Scientist: The target is a bacterial ribosomal-protein-serine acetyltransferase: MFSRQVTDQITLRLALPFYAEPLFRLTDENRGYLRRWLPWLDAVTEVDQTRRFLVAQLDRFAKGDALCVLIFWEHELIGVAGFHTIDATNQIGTIGYWLAEAFTGRGIMTHVVQSLIDVGQQYYWLQRFEIRCAVDNHASRAIPERLGFKLEGVLQRAEKIYGRWHDMAVYALLRSPPR

The starting binder is a nanobody: EVQLVESGGGLVQPGGSLRLSCAASGRTISNYALAWYRQAPGKGRELVAGIDDRGSTYYADSVKGRFTISRDNAKNTLYLQMNSLRPEDTAVYYCAAIRTSWWWPVFQFPQLFDYWGQGTLVTVSS

Predicted structure:
């Protein structure tokens, strides 16, 4: 119920408020790396802010609007992934993720995103999966590309991160309902 | 650039209603997360309600069931319908906007919003 095995080493756990301390520490340890692409890093300075985020994600999970999971390598928290929006009416899931710098480049996030696609198909009946990445974030773009997402376009000046505009690549993957 | 201008504030008795409007110009708001924040004298700015670019809404506990946020992308306008107003709702109300595609909930972090209106005063007093 609370976790899903992805590989022998990779487990996804439902993002619950009692993970606030380890998630804040992971965020804090990776702040310089993550802030290149994520605008909220400088705003998160206390564990209680991370706890409030986790409570909010759990509320959205209960409503069927989102699914936030924590990525574990064996027993170590290494990142976050999930559907930051689930549109049940149009059957669309929008996937977001980040990984601690030390665990990048190992194919971990490719496995995680594939597992999220499977969950979205099986339990949410999603037929369209979206990933948006900054155009120059080549590491993040590699994930949808390996998984066969199609680049549908580029949104110019779509995100402002610490005073700098980024163009955003929009990737989509279509899936039929489960048989 | 987006410019935001609030209107609809004023003096109202407890139990009354007001509708705030926030007119945007410069760019269409269809790809923006939008929010209403308020600031009472001597207090920090707090979230009232947010609405993301896909129409999902978020409310502070203190206003749930009384306030309704909505957007009209064709008119480039954000609204806040405020019902059953109370004296503790007295504040300057600000419209805010940010263009984002990342999944962290931005509404908890007003410092992340790039665009702000000048505010409209709402006074709830008998």

Numbering runs sequentially along each chain, not by an antibody scheme. How does this design sit?

Colleague: Its placement is uncertain, so no contacts can be assigned. The structures are computed, as is every verdict on whether a swap strengthens, weakens or maintains binding; nothing is measured. Each round alters the best binder so far, the template.

Scientist: Round one makes Ser101Thr and Leu112Pro in the binder's CDR3 loop. What happens?

Colleague: Neither original residue has a known partner. The pair is expected to hurt, and with the placement still unsettled, no contact explains why.

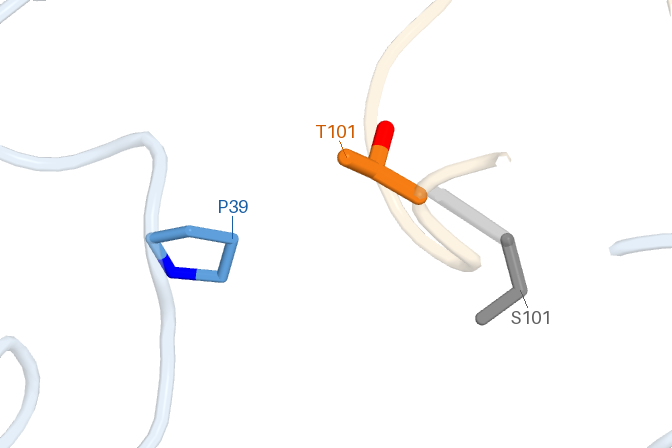
Ser101Thr near target Pro39, with the old binder overlaid on the new pose; close-ups show old side chains in gray, new ones in orange and target residues in blue. The close-ups each come from a single predicted structure, whose polar contacts are dashed; some don't hold up in repeat predictions, and the text doesn't count them.

Scientist: What about Arg99Asn, also in CDR3?

Colleague: Predicted binding stays about the same, and the template is unchanged. Removing this positive charge leaves the docking just as uncertain.

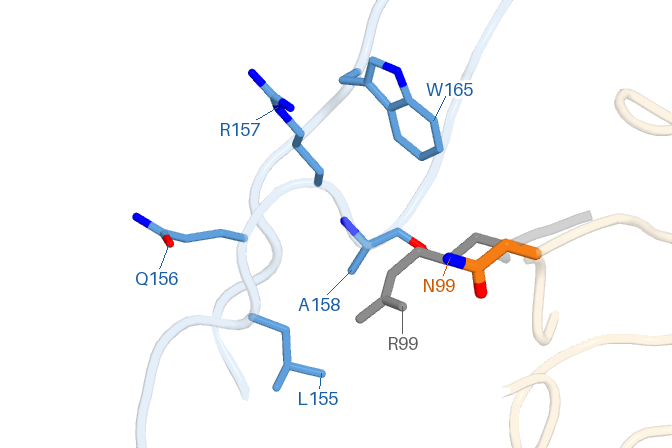
Arg99Asn beside target Arg157, Ala158 and Trp165.

Scientist: And Arg27Trp in CDR1 with Trp104Met in CDR3?

Colleague: Computed binding goes down. One loop gains an aromatic ring and the other loses one, but neither swap can be singled out.

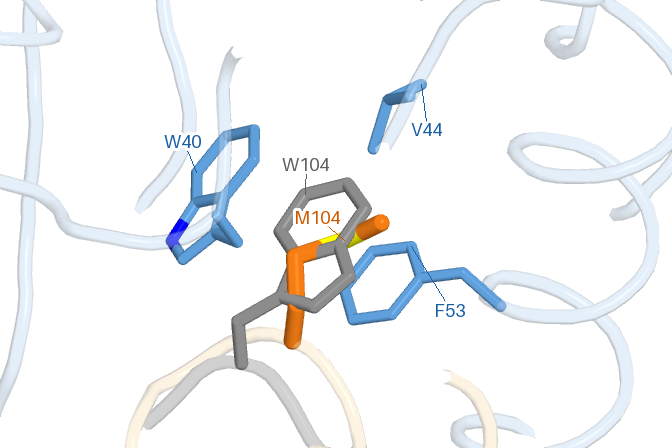
Trp104Met near target Trp40, Val44 and Phe53.

Scientist: How does Arg27Ser fare alongside Tyr58Val in CDR2?

Colleague: The pair is predicted to be harmless, but offers no gain and is not kept. There is still no reliable interface to interpret.

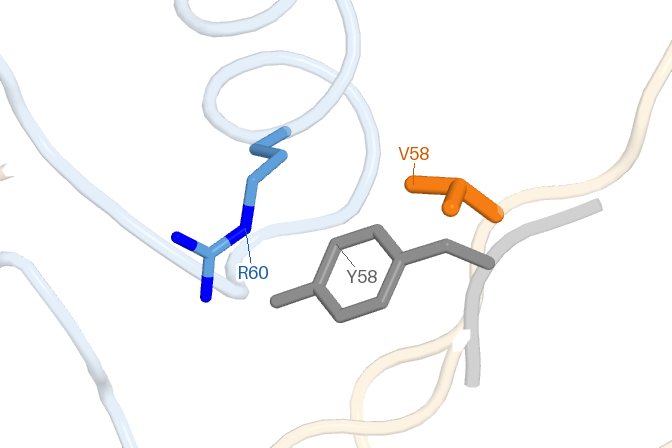
Tyr58Val beside target Arg60.

Scientist: What does Leu112His do alone?

Colleague: It is expected to make a weaker binder. Histidine is more polar than leucine, though what either touches here is unclear.

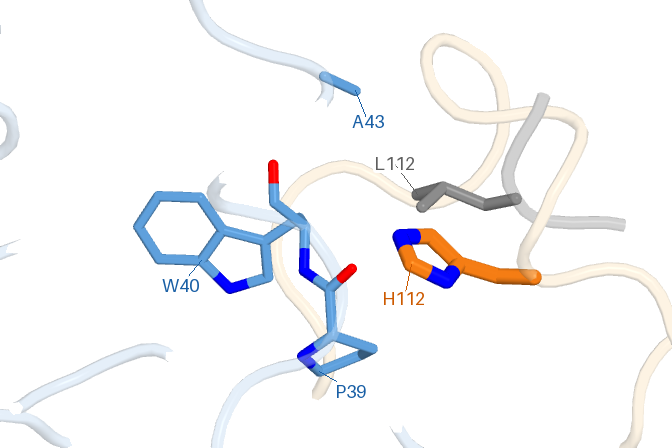
Leu112His near target Pro39, Trp40 and Ala43.

Scientist: And Leu112Glu?

Colleague: That is predicted to be harmful too. The binder remains unplaced, but the two polar replacements suggest that position 112 prefers a hydrophobic side chain.

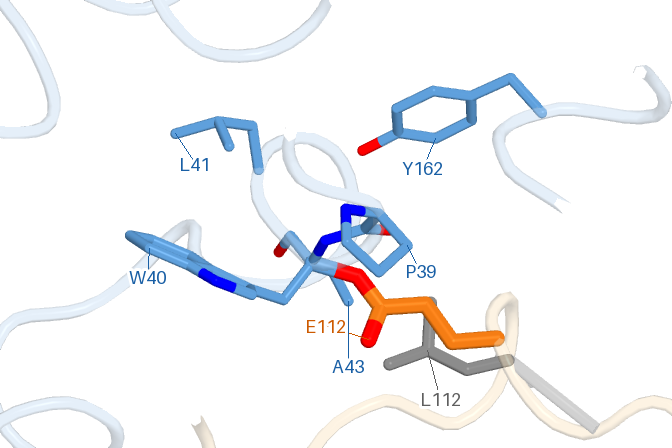
Leu112Glu near target Trp40, Ala43 and Tyr162.

Scientist: What comes of Trp102Gly with Trp104Leu?

Colleague: Predicted binding is weaker. Losing two large rings from CDR3 may cost packing surface, but there are no dependable contacts to confirm it.

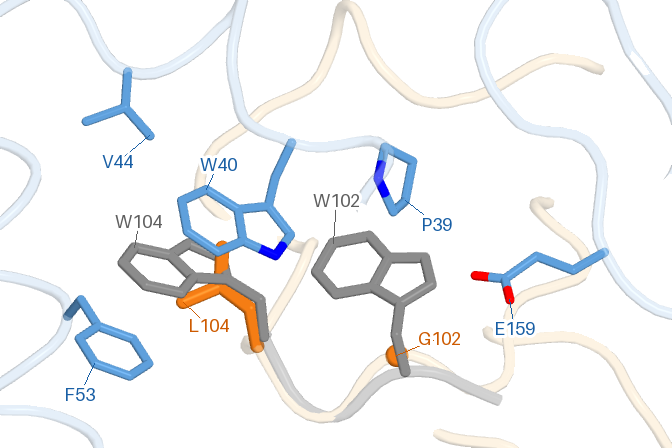
Trp102Gly and Trp104Leu with target Trp40, Phe53 and Glu159.

Scientist: Round eight makes Trp102His, again replacing a tryptophan with no defined partners. What follows?

Colleague: Computed binding goes up sharply, and this becomes the template. The binder now has a defined placement. Its His102 hydrogen-bonds to the target's Glu159 and Trp37 backbone, and rests against target Leu38, Arg132 and Met168. A compact polar ring probably fits this partly charged site better than bulky tryptophan, while offering bonds that glycine has no side chain to make.

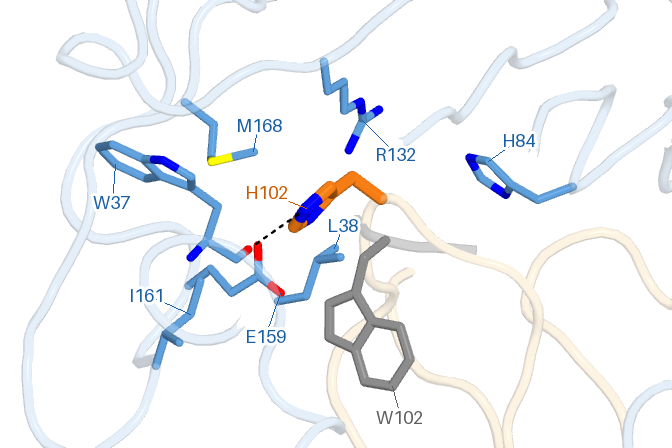
Trp102His among target Trp37, Leu38, Arg132, Glu159 and Met168.

Scientist: What about Tyr58Glu with Pro105Tyr?

Colleague: Binder Tyr58 lies against target Ala56, and binder Pro105 against target Arg60. The pair is expected to help, and both are carried forward. Glu58 still touches Ala56, while Tyr105 nestles among target Trp40, Val44, Thr50 and Phe53, hydrogen-bonding to Thr50. Filling that mostly hydrophobic patch plausibly drives the gain, though the swap is not isolated. Elsewhere, binder Arg54 loses its salt bridge to target Asp87 and picks up target Ile92.

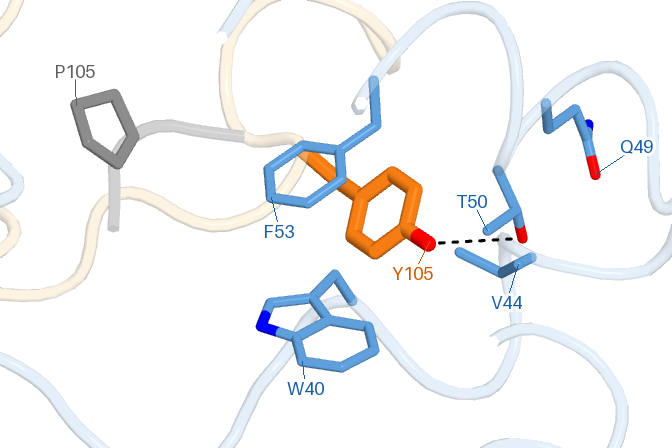
Pro105Tyr among target Trp40, Val44, Thr50 and Phe53, with the old binder overlaid on the new pose.

Scientist: And Tyr105Phe with Phe109Leu?

Colleague: Binder Tyr105 holds the patch just described, and Phe109 covers target Ala43, Val44 and Gln49. This version is expected to be a weaker binder. Phe105 keeps no stable contact, and both Leu109 and binder Gln108 lose target Gln49. The tyrosine hydroxyl may anchor its ring, although the smaller side chain at 109 could also be responsible.

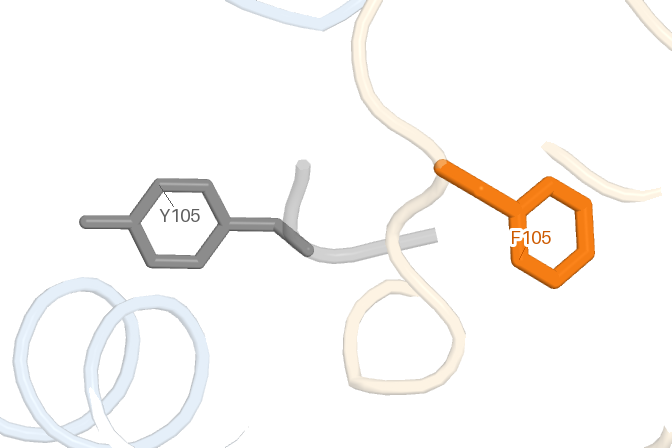
Tyr105Phe, with the old binder overlaid on the new pose and no target residue near enough to draw.

Scientist: How about Thr100Lys with Trp103Asn?

Colleague: Binder Thr100 hydrogen-bonds to target Glu159, and Trp103 leans on target His84. Together the swaps are predicted to be harmful. Asn103 reaches target Pro39 and bonds to Glu159, but Lys100 loses the threonine's bond and brings a positive charge near target Arg132. Repulsion is a plausible cause. Binder Arg54 also trades its salt bridge with target Glu130 for one with Asp87.

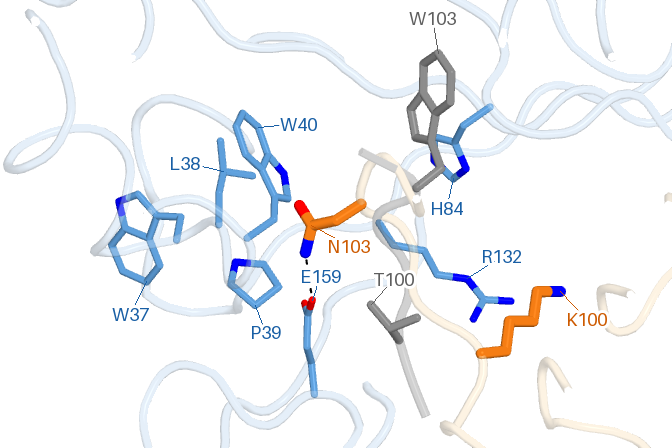
Thr100Lys and Trp103Asn with target Pro39, His84, Arg132 and Glu159.

Scientist: Round twelve pairs Thr100Arg with Tyr105His, replacing residues bonded to target Glu159 and Thr50, respectively. What is the result?

Colleague: Predicted binding is far weaker. Both bonds disappear, and Arg100, like lysine, sits near target Arg132. His105 retains target Trp40 and Phe53 but lets go of Val44 and Thr50. Charge repulsion and reduced packing may add up.

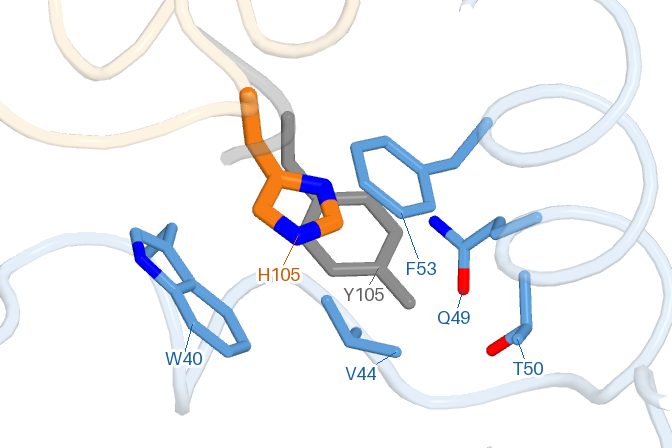
Tyr105His among target Trp40, Val44, Thr50 and Phe53.

Scientist: What about Asp52Ser in CDR2 with Trp104Phe?

Colleague: Binder Asp52 forms a salt bridge with target Arg60, while Trp104 sits among target Phe53, Cys68, Val80, Ala81 and Trp98. Computed binding goes down steeply. Ser52 has no lasting partner, and Phe104 keeps only Phe53 and Val80. The smaller ring probably underfills the pocket, but this round cannot separate that from the lost salt bridge.

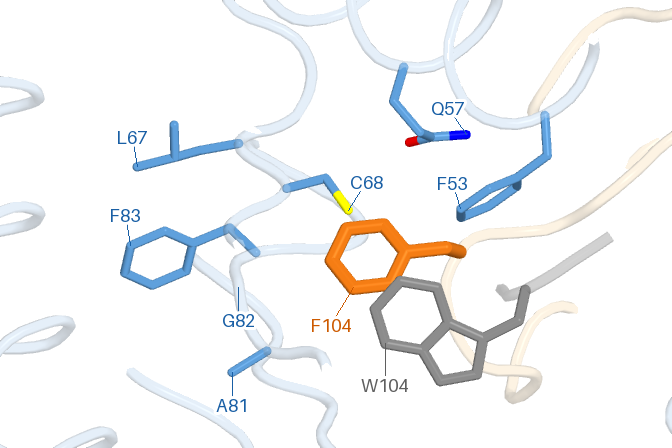
Trp104Phe near target Phe53, Cys68 and Ala81.

Scientist: And Phe109Gln alone, replacing the ring on target Ala43, Val44 and Gln49?

Colleague: It is expected to hurt badly. Gln109 touches target Ala43 and Trp40 and bonds to the latter's backbone, but loses Val44 and Gln49. The binder shifts, and its Arg54 parts from target Glu130. Apparently a new hydrogen bond cannot replace a broad hydrophobic face on this helical surface.

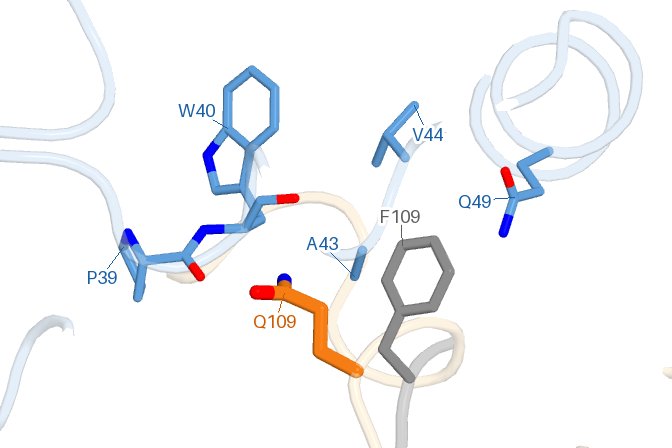
Phe109Gln near target Trp40, Ala43, Val44 and Gln49.

Scientist: What does Ser101Asp do?

Colleague: Binder Ser101 touches target Arg132, bonds through its backbone to target His84 and Glu159, and through its hydroxyl to Glu159. The swap is predicted to be harmful. Asp101 stays against Arg132 but loses those bonds. Putting a negative charge where a donor faced Glu159 probably turns attraction into repulsion.

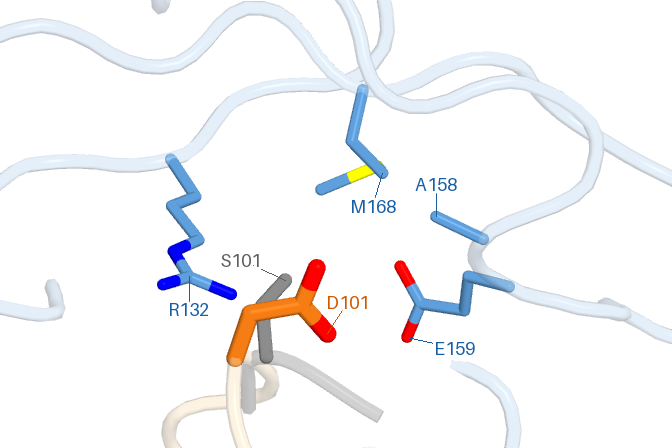
Ser101Asp beside target Arg132 and Glu159.

Scientist: How does Asp52Ser fare with Gln111Glu?

Colleague: The template's Asp52 pairs with target Arg60, and its Gln111 only grazes target Ala43. Predicted binding is stronger, so both swaps join the template. Ser52 brushes target Thr85, and Glu111 remains at the edge of Ala43; such faint contacts don't explain the gain. The salt bridge seems dispensable, however, which points toward Trp104Phe as the trouble in round thirteen.

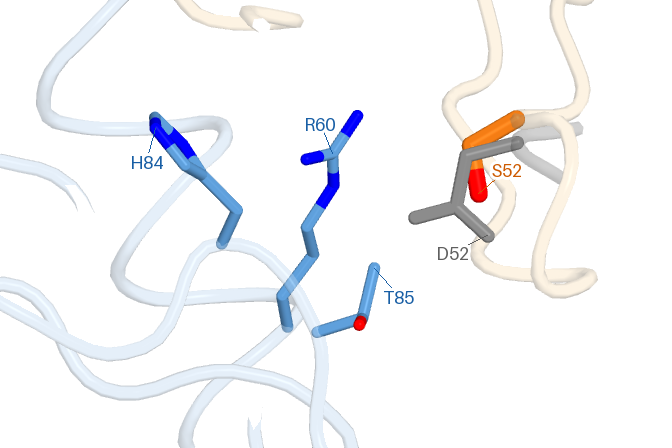
Asp52Ser near target Arg60, His84 and Thr85.

Scientist: And Asn31Thr in CDR1?

Colleague: Binder Asn31 has no consistent contact with the target. Computed binding is essentially unchanged, and the template stays. Thr31 finds no partner either, which probably explains the indifference.

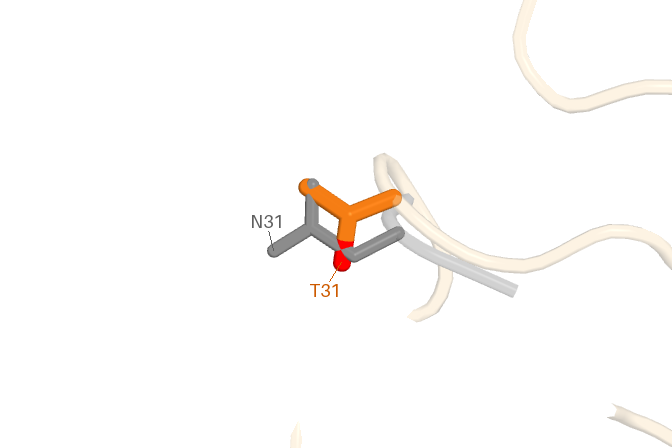
Asn31Thr, with no target residue near enough to draw.

Scientist: Which design comes out best overall?

Colleague: The one carrying Asp52Ser, Tyr58Glu, Trp102His, Pro105Tyr and Gln111Glu. It is expected to be a far stronger binder than the start, with moderate confidence in its modelled interface.

Its sequence is: EVQLVESGGGLVQPGGSLRLSCAASGRTISNYALAWYRQAPGKGRELVAGISDRGSTEYADSVKGRFTISRDNAKNTLYLQMNSLRPEDTAVYYCAAIRTSHWWYVFQFPELFDYWGQGTLVTVSS

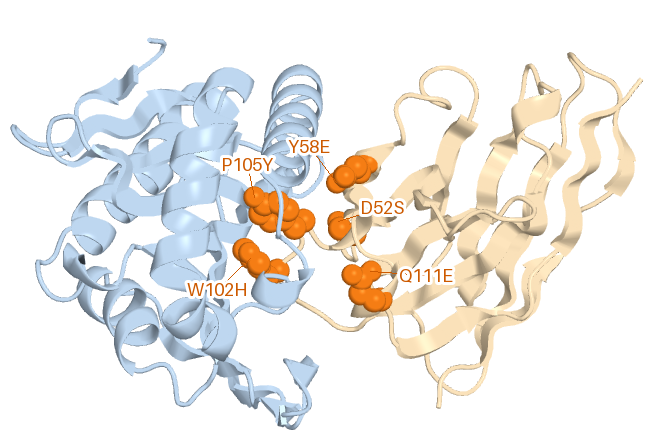
The final complex, with the target pale blue, the binder pale orange and side chains that differ from the start as orange spheres.

Scientist: So what does this target want from a binder?

Colleague: The predictions favor a CDR3 that combines hydrophobic anchors with compact polar residues. Binder Trp104 fills the pocket around target Phe53, Cys68 and Trp98; Tyr105 supplies a ring and a hydroxyl for target Thr50; Phe109 covers target Ala43 and Val44; and Leu112 rests on target Trp40.

Near target Arg132 and Glu159, they favor uncharged binder residues: Thr100, the hydrogen-bond donor Ser101, and His102. That histidine gives the clearest single predicted gain, although target Leu38 is its only steady partner in the final model. Support comes from binder Arg54 and Lys64, which form salt bridges with target Glu130 and Asp59, respectively.

The models argue against positive charge at binder position 100, negative charge at 101, tryptophan at 102, polar residues at 109 or 112, and smaller side chains at 104 or 105. The evidence at 100, 104 and 105 is less certain, because it comes only from paired swaps.